Mutating a helical minibinder against a THAP4-like beta-barrel protein

The starting design is a minibinder of 63 residues whose two helices lie across loops and strands of the target, a THAP4-like heme-binding beta-barrel domain-containing protein from Actinomycetes. All structures and binding effects described here come from computation rather than measurement.

Target sequence: MTGHDTGVDQSGAPGLPEPHPRMRELAFFVGEWDAPGLFHETPFFPRKEVAKRIVATAEERGFWIMVRIEELATVANPFPLSSRYLWGYEPETDAFVADWFAGNGGRAVQRSRGWEGDRLVFEGALTIAGTGFGLRDTFTRTGEDSFHHLGEIHLDGWIPADEQHAVRTNDALLTTP

Starting design: MTEIEKAKEEYLKKKDKIMKRFLKKLEKKKKKNDEDSDEADELISKILSAFVSFFFNNQFEIV

The predicted pose of the binder on its target:
Amino acid sequence: MTGHDTGVDQSGAPGLPEPHPRMRELAFFVGEWDAPGLFHETPFFPRKEVAKRIVATAEERGFWIMVRIEELATVANPFPLSSRYLWGYEPETDAFVADWFAGNGGRAVQRSRGWEGDRLVFEGALTIAGTGFGLRDTFTRTGEDSFHHLGEIHLDGWIPADEQHAVRTNDALLTTP
Amino acid sequence: MTEIEKAKEEYLKKKDKIMKRFLKKLEKKKKKNDEDSDEADELISKILSAFVSFFFNNQFEIV
């Protein structure tokens, strides 16, 4: 088919797939967050306090949520790391999927079956320079505008890596265009 | 030397000490129980590989 119909419409066209309804279960995270916390001592880094800023946005017509994570440079955290999560849904396995990429070259792929009560667990593998570790991230809703996060690495068992208490920021007015 | 530059130096020293302490614990574990020896060796190897990667990528810029 060619000519007068101009082929495929660019946006809003009938027949484009819609995001899976379960993506709405992740809507809680959309917004901006101040997330003070700490890194626990592991073989890879010392215990340290870390202030994070988190911005989560719906992307690609709601098929994905991009979560941008920034750390503040401080005396306690002199090598701040930036990273991103991309969260989606895979209907074939009835699972949320997460891809994580960091400013140290680390990469992770995780899956979650969704919320179980107020807990959302992503579990999978972290890869750094060809070496793999289990990686598990637990998000717990603690209020309409707050959550707790615990990150864990699998070494000789699961050990805590980082942990934050996130509160939705009122500074959304300061991020206007 | 600025406060941040001092903090970077101290952080790297702490990181090195922590890795060494952890490996020492794993070596002790190997000596106490022969059946744990292979598991400890595998974990030691993984930790060293990851530590070197973090070392080059995050803490030291080496050509």
């Amino acid at each position: 088919m060619t000519g007068h119909d101009t082929g495929v419409d660019q946006s809003g066209a009938p027949g484009l797939p819609e995001p899976h309804p379960r993506m709405r279960e992740l809507a809680f995270f959309v917004g901006e967050w101040d997330a003070p916390g700490l890194f626990h001592e592991t073989p890879f880094f010392p215990r340290k306090e870390v202030a994070k800023r988190i911005v989560a946005t719906a992307e690609e017509r709601g098929f994905w949520i991009m979560v941008r994570i920034e750390e503040l440079a401080t005396v306690a955290n002199p090598f701040p790391l930036s990273s991103r999560y991309l969260w989606g849904y895979e209907p074939e396995t009835d699972a949320f999927v997460a891809d994580w990429f960091a400013g140290n070259g680390g990469r992770a792929v995780q899956r979650s079956r969704g919320w179980e009560g107020d807990r959302l667990v992503f579990e999978g593998a972290l890869t750094i320079a060809g070496t793999g570790f289990g990686l598990r991230d637990t998000f717990t809703r603690t209020g309409e505008d707050s959550f707790h996060h615990l990150g864990e690495i699998h070494l000789d068992g699961w050990i805590p890596a980082d942990e934050q208490h996130a509160v939705r920021t009122n500074d959304a007015l300061l991020t206007t265009p | 030397m600025t406060e941040i530059e001092k903090a970077k130096e101290e952080y790297l020293k702490k990181k090195d000490k922590i890795m060494k302490r952890f490996l020492k614990k794993l070596e002790k574990k190997k000596k106490k129980n022969d059946e744990d020896s292979d598991e400890a060796d595998e974990l030691i190897s993984k930790i060293l590989s990851a530590f070197v990667s973090f070392f080059f990528n995050n803490q030291f810029e080496i050509v």

The binder's first helix runs from the target's loop at Thr74 to Phe79 toward its loop at Glu41 to Pro46. The second helix meets the target's Phe44, its strand residues Ile128, Thr131 and Phe133, and its Leu155 and Asp156. Each variant is made from, and compared with, the parent sequence, meaning the best design so far. Mutations always refer to the binder.

Is the p.Glu3Ile/p.Tyr11Leu/p.Ile47Val variant predicted to be a stronger or weaker binder than the starting design? Weaker, so it is dropped. Originally, Glu3 touches the target's Val75, Tyr11 spans its Pro46, Lys48, Pro78 and Phe79, and Ile47 rests on its Pro43 and Phe44. The variant cannot be placed reliably on the target, so there are no new contacts to explain the loss.

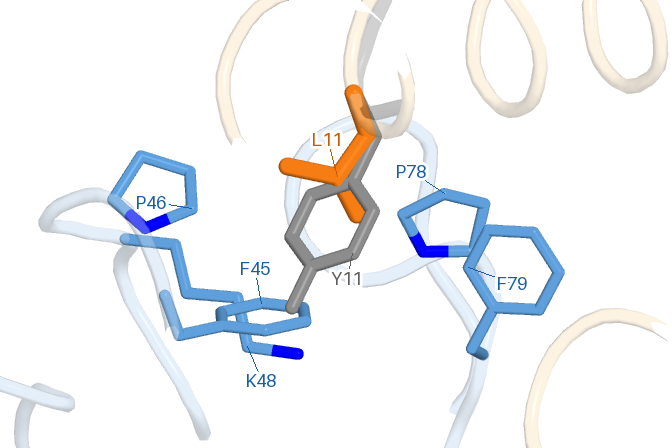
The p.Tyr11Leu site near the target's Pro46, Lys48, Pro78 and Phe79, with the old side chain gray, the new one orange and target residues blue. Each close-up shows one of several predicted models, with close polar atoms joined by dashes; the text goes by what most predictions agree on, which may be fewer bonds.

Would the p.Ile4Met/p.Phe22His variant be expected to bind better or worse than the parent sequence? Better, and both mutations are carried forward. The flexible Met4 keeps isoleucine's contact with the target's Thr74 and trades Val75 for Pro78. His22 still touches the target's Pro43, adds Thr42 and hydrogen-bonds to Glu41, which phenylalanine cannot do. Either mutation could account for the gain.

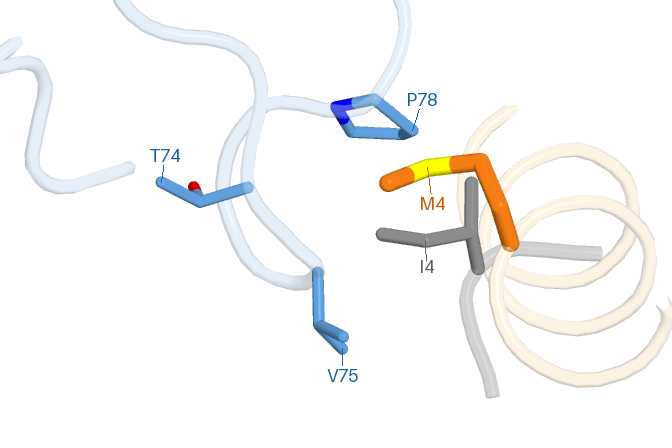
The p.Ile4Met mutation beside the target's Thr74, Val75 and Pro78.

Does the p.Arg21Lys variant represent an improvement in predicted binding? No, it is neither better nor worse, and the parent sequence stays. Both side chains form a salt bridge from the first helix to the target's Glu41, so either positive group appears to serve.

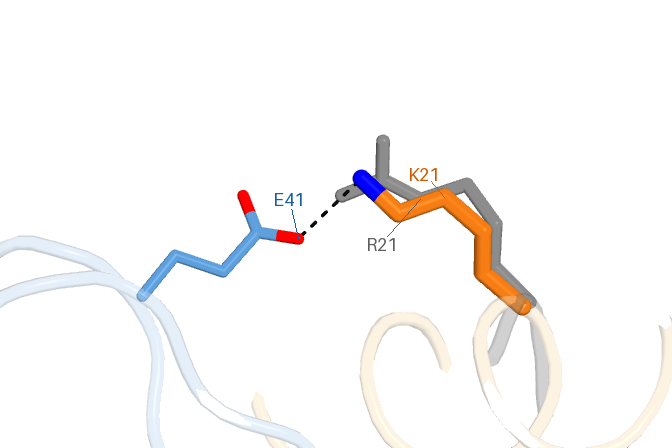
The p.Arg21Lys mutation beside the target's Glu41.

Is the p.Phe54Leu variant modelled to bind more tightly or more loosely than the parent sequence? Neither; it binds about as well and is not adopted. Phe54, in the second helix, leans on the target's Ile128, whereas the smaller leucine only grazes Ile128 and Asn104. The binder's Ser49 also loses the target's Thr131. The aromatic ring seems dispensable here.

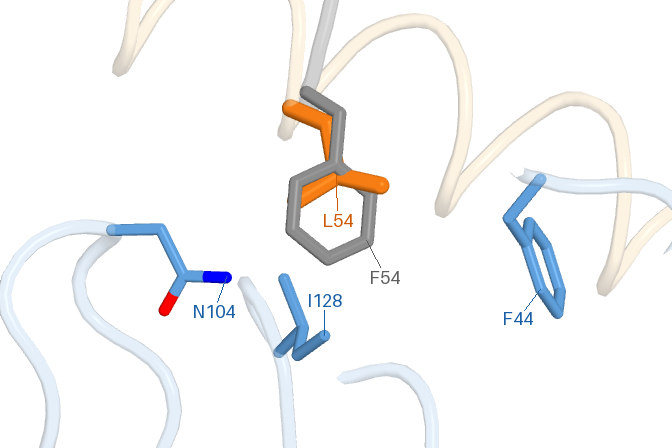
The p.Phe54Leu mutation among the target's Phe44, Asn104 and Ile128.

If we make p.Lys8Gln, do we lose predicted affinity? No, it is kept, and the parent sequence is unchanged. Like lysine, glutamine lies against the target's Pro78 and Phe79, and it adds a hydrogen bond to the Pro78 backbone, while the binder's Glu3 loses the target's Val75. An extra hydrogen bond need not bring a net gain.

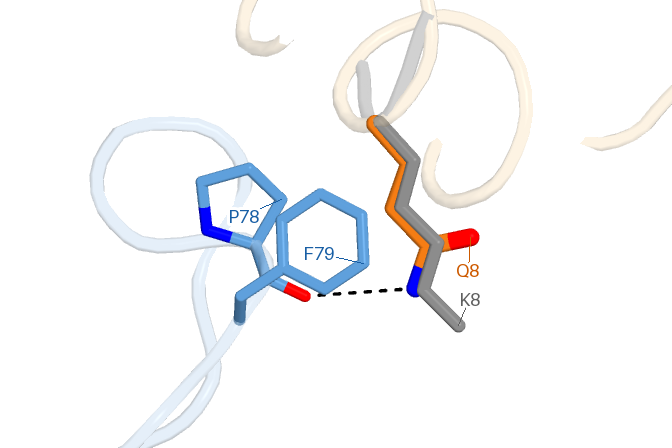
The p.Lys8Gln mutation beside the target's Pro78 and Phe79.

Should the p.Ile18Val/p.Ser53Tyr/p.Phe54Leu variant be considered a downgrade? No, it is a predicted upgrade and becomes the parent sequence. Val18 keeps the target's Glu41 and Pro46 but gives up Pro43. Where serine hardly reaches the target's Ile128 and Ala129, Tyr53 covers them and hydrogen-bonds to the backbone of Asn104. Leu54 now meets the target's Asn104 as well as Ile128. Tyrosine, with its broad ring and polar tip, is a plausible source of the gain, but it is not tested alone.

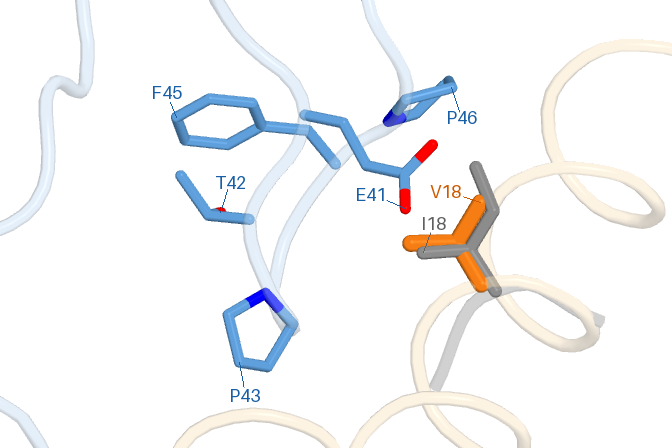
The p.Ile18Val mutation near the target's Glu41, Pro43 and Pro46.

Is the p.Lys15Met/p.Val18Thr/p.Ala50Val variant a stronger or weaker binder in the predictions? Neither; it is about on par with the parent sequence, which stays. Position 15 switches from the target's Phe44 to Phe45, and the more polar Thr18 keeps Glu41 but loses Pro46. Val50 extends alanine's contacts with the target's Phe44 and Phe133 to Ile128 and Thr131, while the binder's Leu54 loses the target's Asn104 and Ile128. Gains and losses may cancel.

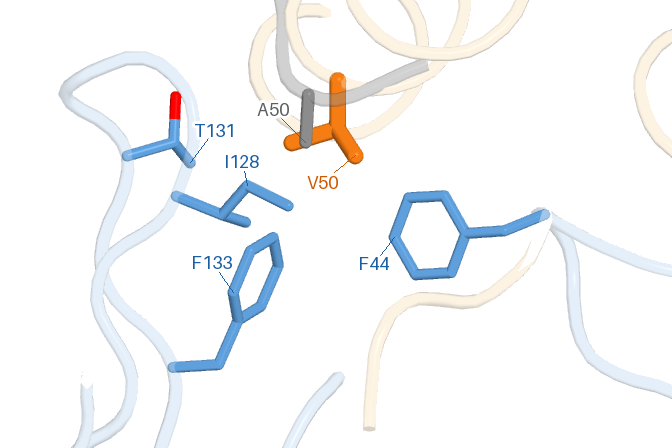
The p.Ala50Val mutation among the target's Phe44, Ile128, Thr131 and Phe133.

Would the p.His22Tyr/p.Leu54Phe/p.Ile62Lys variant be computed to bind better or worse? About the same, so nothing is carried forward. Tyr22 retains the target's Pro43 but loses Thr42 and the hydrogen bond to Glu41. Phe54 keeps the target's Ile128 and exchanges Asn104 for Phe44. Near the end of the binder, Lys62 gives up isoleucine's contact with the target's Phe79. None of the lost contacts looks essential in this combination.

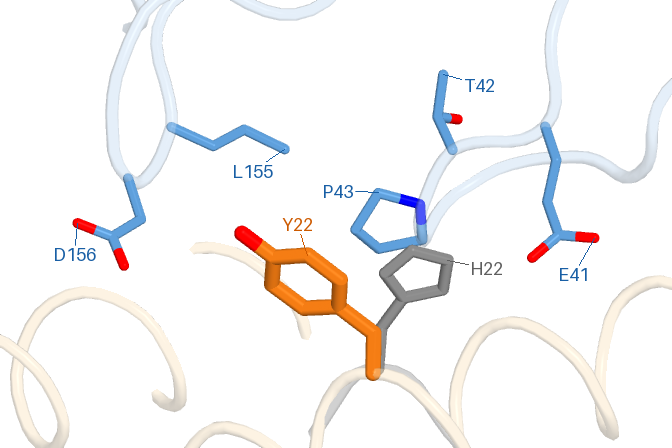
The p.His22Tyr mutation near the target's Glu41, Thr42 and Pro43.

Does the p.Lys8Ile/p.Met19Ile/p.His22Ile variant improve predicted binding? No, it is a large regression and is discarded. In the parent sequence, Lys8 lies on the target's Pro78 and Phe79, Met19 skims its Pro43, and His22 engages its Glu41 to Pro43. No dependable bound arrangement emerges for the variant. Isoleucine branches close to the backbone, and adding several to one helix may strain it, but no contacts are available to support that idea.

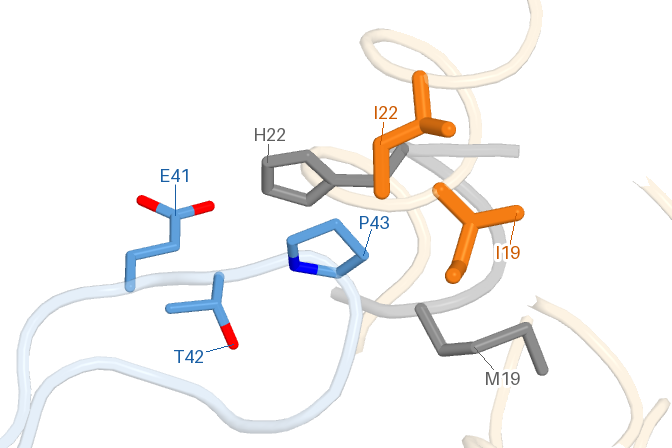
The p.His22Ile and p.Met19Ile sites near the target's Glu41, Thr42 and Pro43.

Is the p.Lys14Gln/p.Leu43Phe/p.Ala50Gly variant expected to bind more tightly or more loosely than the parent sequence? More loosely, and it is set aside. Gln14 still touches the target's Pro46, and Phe43 still touches its Leu155 and Asp156. Gly50, lacking alanine's methyl group, loses the target's Phe133 and scarcely meets Phe44, and the binder shifts on the target. Glycine could both leave a gap and loosen the helix, though the other mutations may contribute.

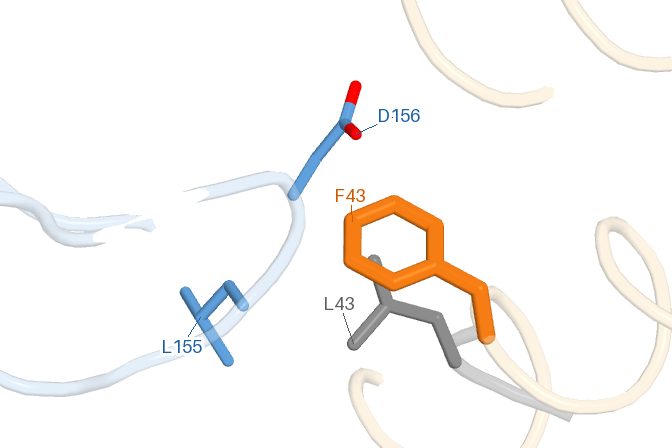
The p.Leu43Phe mutation beside the target's Leu155 and Asp156.

If we make p.Met4Leu/p.Leu43Tyr/p.Lys46Arg, do we lose modelled affinity? Yes, it falls, and the parent sequence stays. Leu4 keeps the target's Pro78 but loses Thr74. Tyr43 stays on the target's Leu155 and Asp156, adding a hydrogen bond to the Asp156 backbone. Arg46 preserves lysine's hydrogen bond to the backbone of the target's Gly132 but no longer lies along Thr131 and Phe133. The binder's Tyr11 also loses a hydrogen bond to the target's Lys48. These scattered losses may outweigh the new bond.

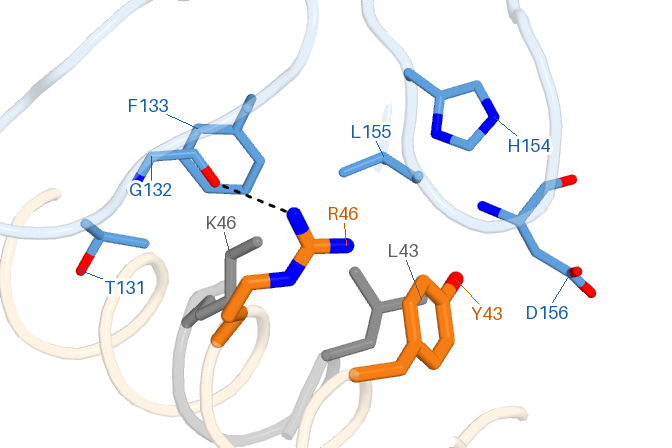
The p.Lys46Arg and p.Leu43Tyr mutations near the target's Thr131 to Phe133 and His154 to Asp156.

Should the p.Lys14Ile variant be considered a downgrade? Yes, a predicted downgrade, so Lys14 remains. Both side chains touch the target's Pro46, and the binder even gains contacts elsewhere, so the contacts do not explain the result. Lysine's charge, reach or greater compatibility with a helix might matter.

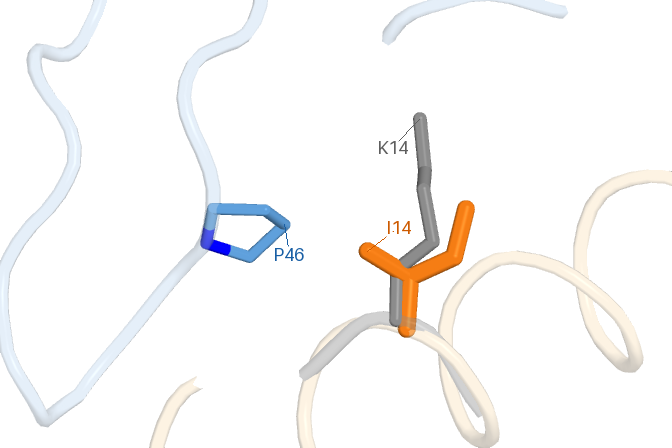
The p.Lys14Ile mutation beside the target's Pro46.

Is the p.Lys15Met/p.Ala50Val/p.Glu61Tyr variant a stronger or weaker predicted binder? Stronger, and it becomes the parent sequence. Val50 again fits among the target's Phe44, Ile128, Thr131 and Phe133, a largely nonpolar patch suited to valine, and the binder's Leu54 again loses its hold. Met15 only brushes the target's Phe44 and Pro46. Tyr61 has no stable partner, where glutamate just reached the target's Gly103. The earlier variant with Met15 and Val50 brought no gain, so keeping Val18 or adding Tyr61 presumably makes the difference.

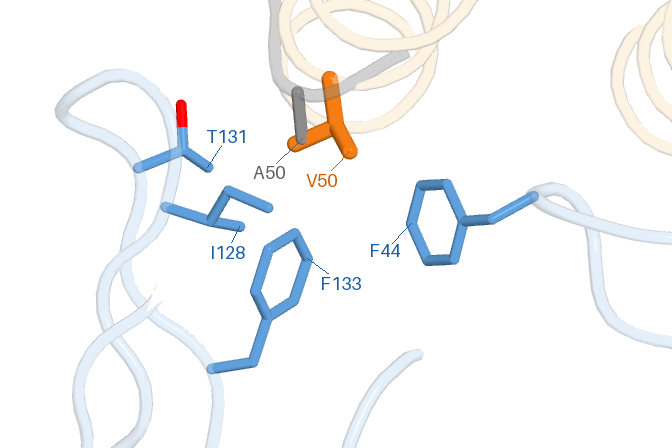
The p.Ala50Val mutation with the target's Phe44, Ile128, Thr131 and Phe133.

Would the p.Tyr11Gln/p.Lys14Gly/p.Lys46Arg variant be predicted to bind better or worse than the parent sequence? Worse, and it is dropped. Gln11 keeps the target's Pro78 and Phe79 but loses Pro46 and Lys48, hydrogen bond included. Gly14 all but leaves the target's Pro46, whereas Arg46 reproduces lysine's contacts this time. Uncovering the target's Pro46 and placing glycine in the helix are both possible causes.

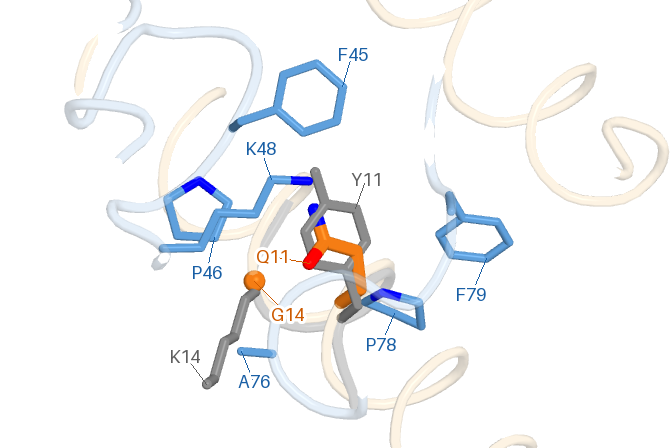
The p.Tyr11Gln and p.Lys14Gly mutations near the target's Pro46, Lys48, Pro78 and Phe79.

Does the p.Lys8Phe/p.Leu12Phe/p.Leu43Ile variant represent an improvement in computed binding? No, it is far worse, and the parent sequence stays. Phe8 keeps the target's Phe79 but loses Pro78, and Phe12 loses leucine's contact with that same Phe79. The binder's Glu3 and Met4 also lose the target's Val75 and Thr74, respectively, suggesting that the bulky rings fit this loop poorly. Ile43 retains the target's Leu155 and Asp156, but the binder's Glu39 now lies close to that aspartate, where like charges may repel.

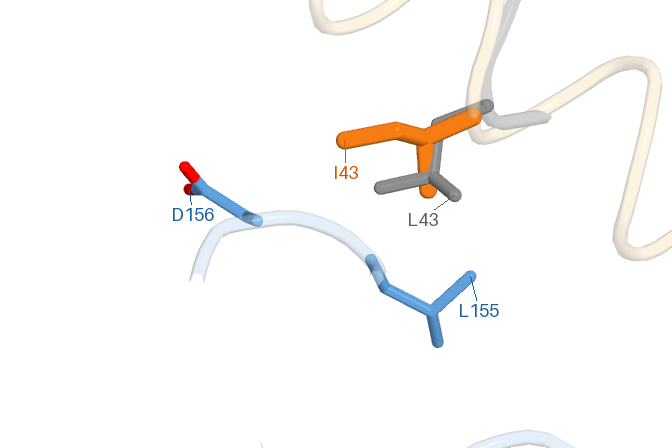
The p.Leu43Ile mutation beside the target's Leu155 and Asp156.

Is the p.Tyr11Leu/p.Lys29Phe/p.Asn58Ile variant modelled to bind more tightly or more loosely? Neither; it roughly matches the parent sequence and is not adopted. Leu11 loses the target's Lys48 but still covers Pro46, Pro78 and Phe79. Phe29 forfeits a salt bridge to the target's Asp156. Ile58 keeps asparagine's contact with the target's Phe79 and adds Phe45, which the binder's Met15 and Val18 now also reach. New nonpolar contacts may offset the lost polar ones.

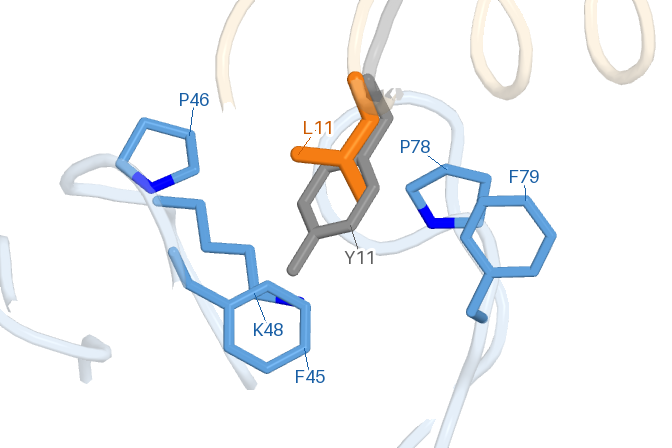
The p.Tyr11Leu mutation near the target's Pro46, Lys48, Pro78 and Phe79.

If we make p.His22Phe, do we lose predicted affinity? No, we gain it, and this becomes the parent sequence. The restored phenylalanine gives up the target's Thr42 and the hydrogen bond to Glu41, but spans Pro43 and Leu155. The binder's Leu54 and Tyr61 also gain the target's Phe44 and Phe79, respectively. A nonpolar ring appears to suit this site better. That hints that Met4 drove the earlier gain shared with His22, although the surrounding sequence has since changed.

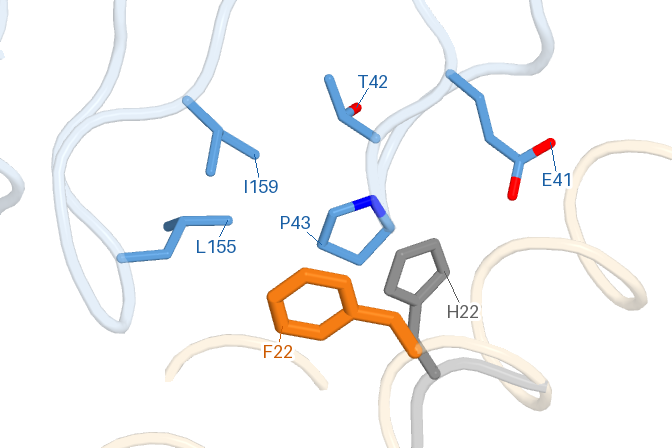
The p.His22Phe mutation near the target's Glu41, Pro43 and Leu155.

Should the p.Glu3Met/p.Lys14Ile/p.Met15Phe variant be considered a downgrade? Yes, a large one in the predictions, and it is discarded. The binder shifts, with position 3 moving from the target's Val75 to Phe79, and the binder's Met4 and Ala7 losing their usual partners on that loop. Ile14 still touches the target's Pro46, and Phe15 rests on Pro43, which methionine only skimmed. Ile14 was unfavorable alone in an earlier parent sequence, but it need not explain the whole loss.

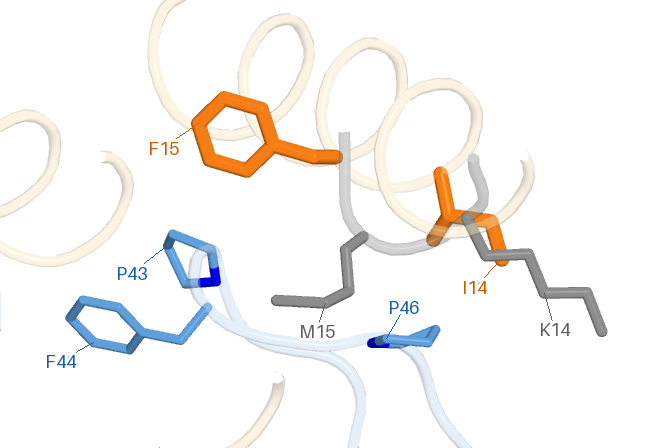
The p.Lys14Ile and p.Met15Phe mutations near the target's Pro43, Phe44 and Pro46.

The best design overall is therefore the p.His22Phe variant, which is predicted to bind far better than the starting design, with a confidently modelled interface. It differs from the start by p.Ile4Met/p.Lys15Met/p.Ile18Val/p.Ala50Val/p.Ser53Tyr/p.Phe54Leu/p.Glu61Tyr.

Final design: MTEMEKAKEEYLKKMDKVMKRFLKKLEKKKKKNDEDSDEADELISKILSVFVYLFFNNQFYIV

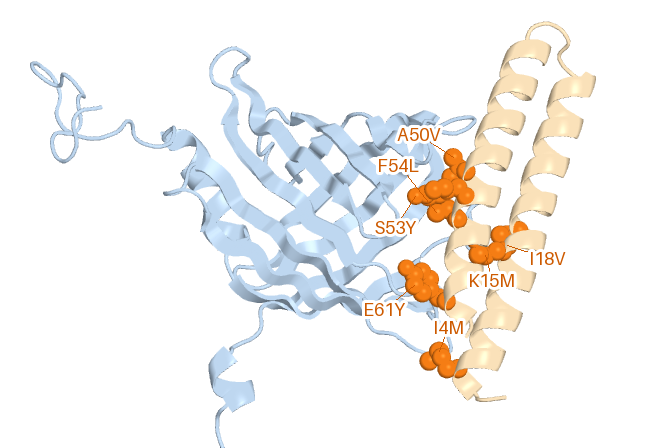
The whole final complex, with the target pale blue, the binder pale orange and side chains that differ from the start as orange spheres.

What does this target want from a binder? The predictions favor nonpolar side chains fitted to its exposed prolines and phenylalanines. On the binder's first helix, that means flexible Met4 against the target's Thr74 and Pro78, Leu12 against Phe79, and tyrosine, or possibly leucine, at position 11 across Pro46, Pro78 and Phe79. Lysine or glutamine suits binder position 8, and a positive side chain at 21 pairs with the target's Glu41. Single mutations give the firmest preferences, for Lys14 over isoleucine and Phe22 over histidine.

On the second helix, the favored design sets Leu43 against the target's Leu155 and Asp156, Lys46 along Thr131 to Phe133, Ile47 on Pro43 and Phe44, and compact Val50 between Phe44 and the strands. Tyr53 covers the target's Ile128 and Ala129 while bonding to the Asn104 backbone, and binder position 54 accepts leucine or phenylalanine.

The predictions disfavor variants with glycine in the helices, several added isoleucines in the first helix, bulky rings at both binder positions 8 and 12, or replacements at 14, 43 or 46, though most of this evidence comes from combined mutations. An added hydrogen bond or a more hydrophobic side chain is not, by itself, enough to expect tighter binding.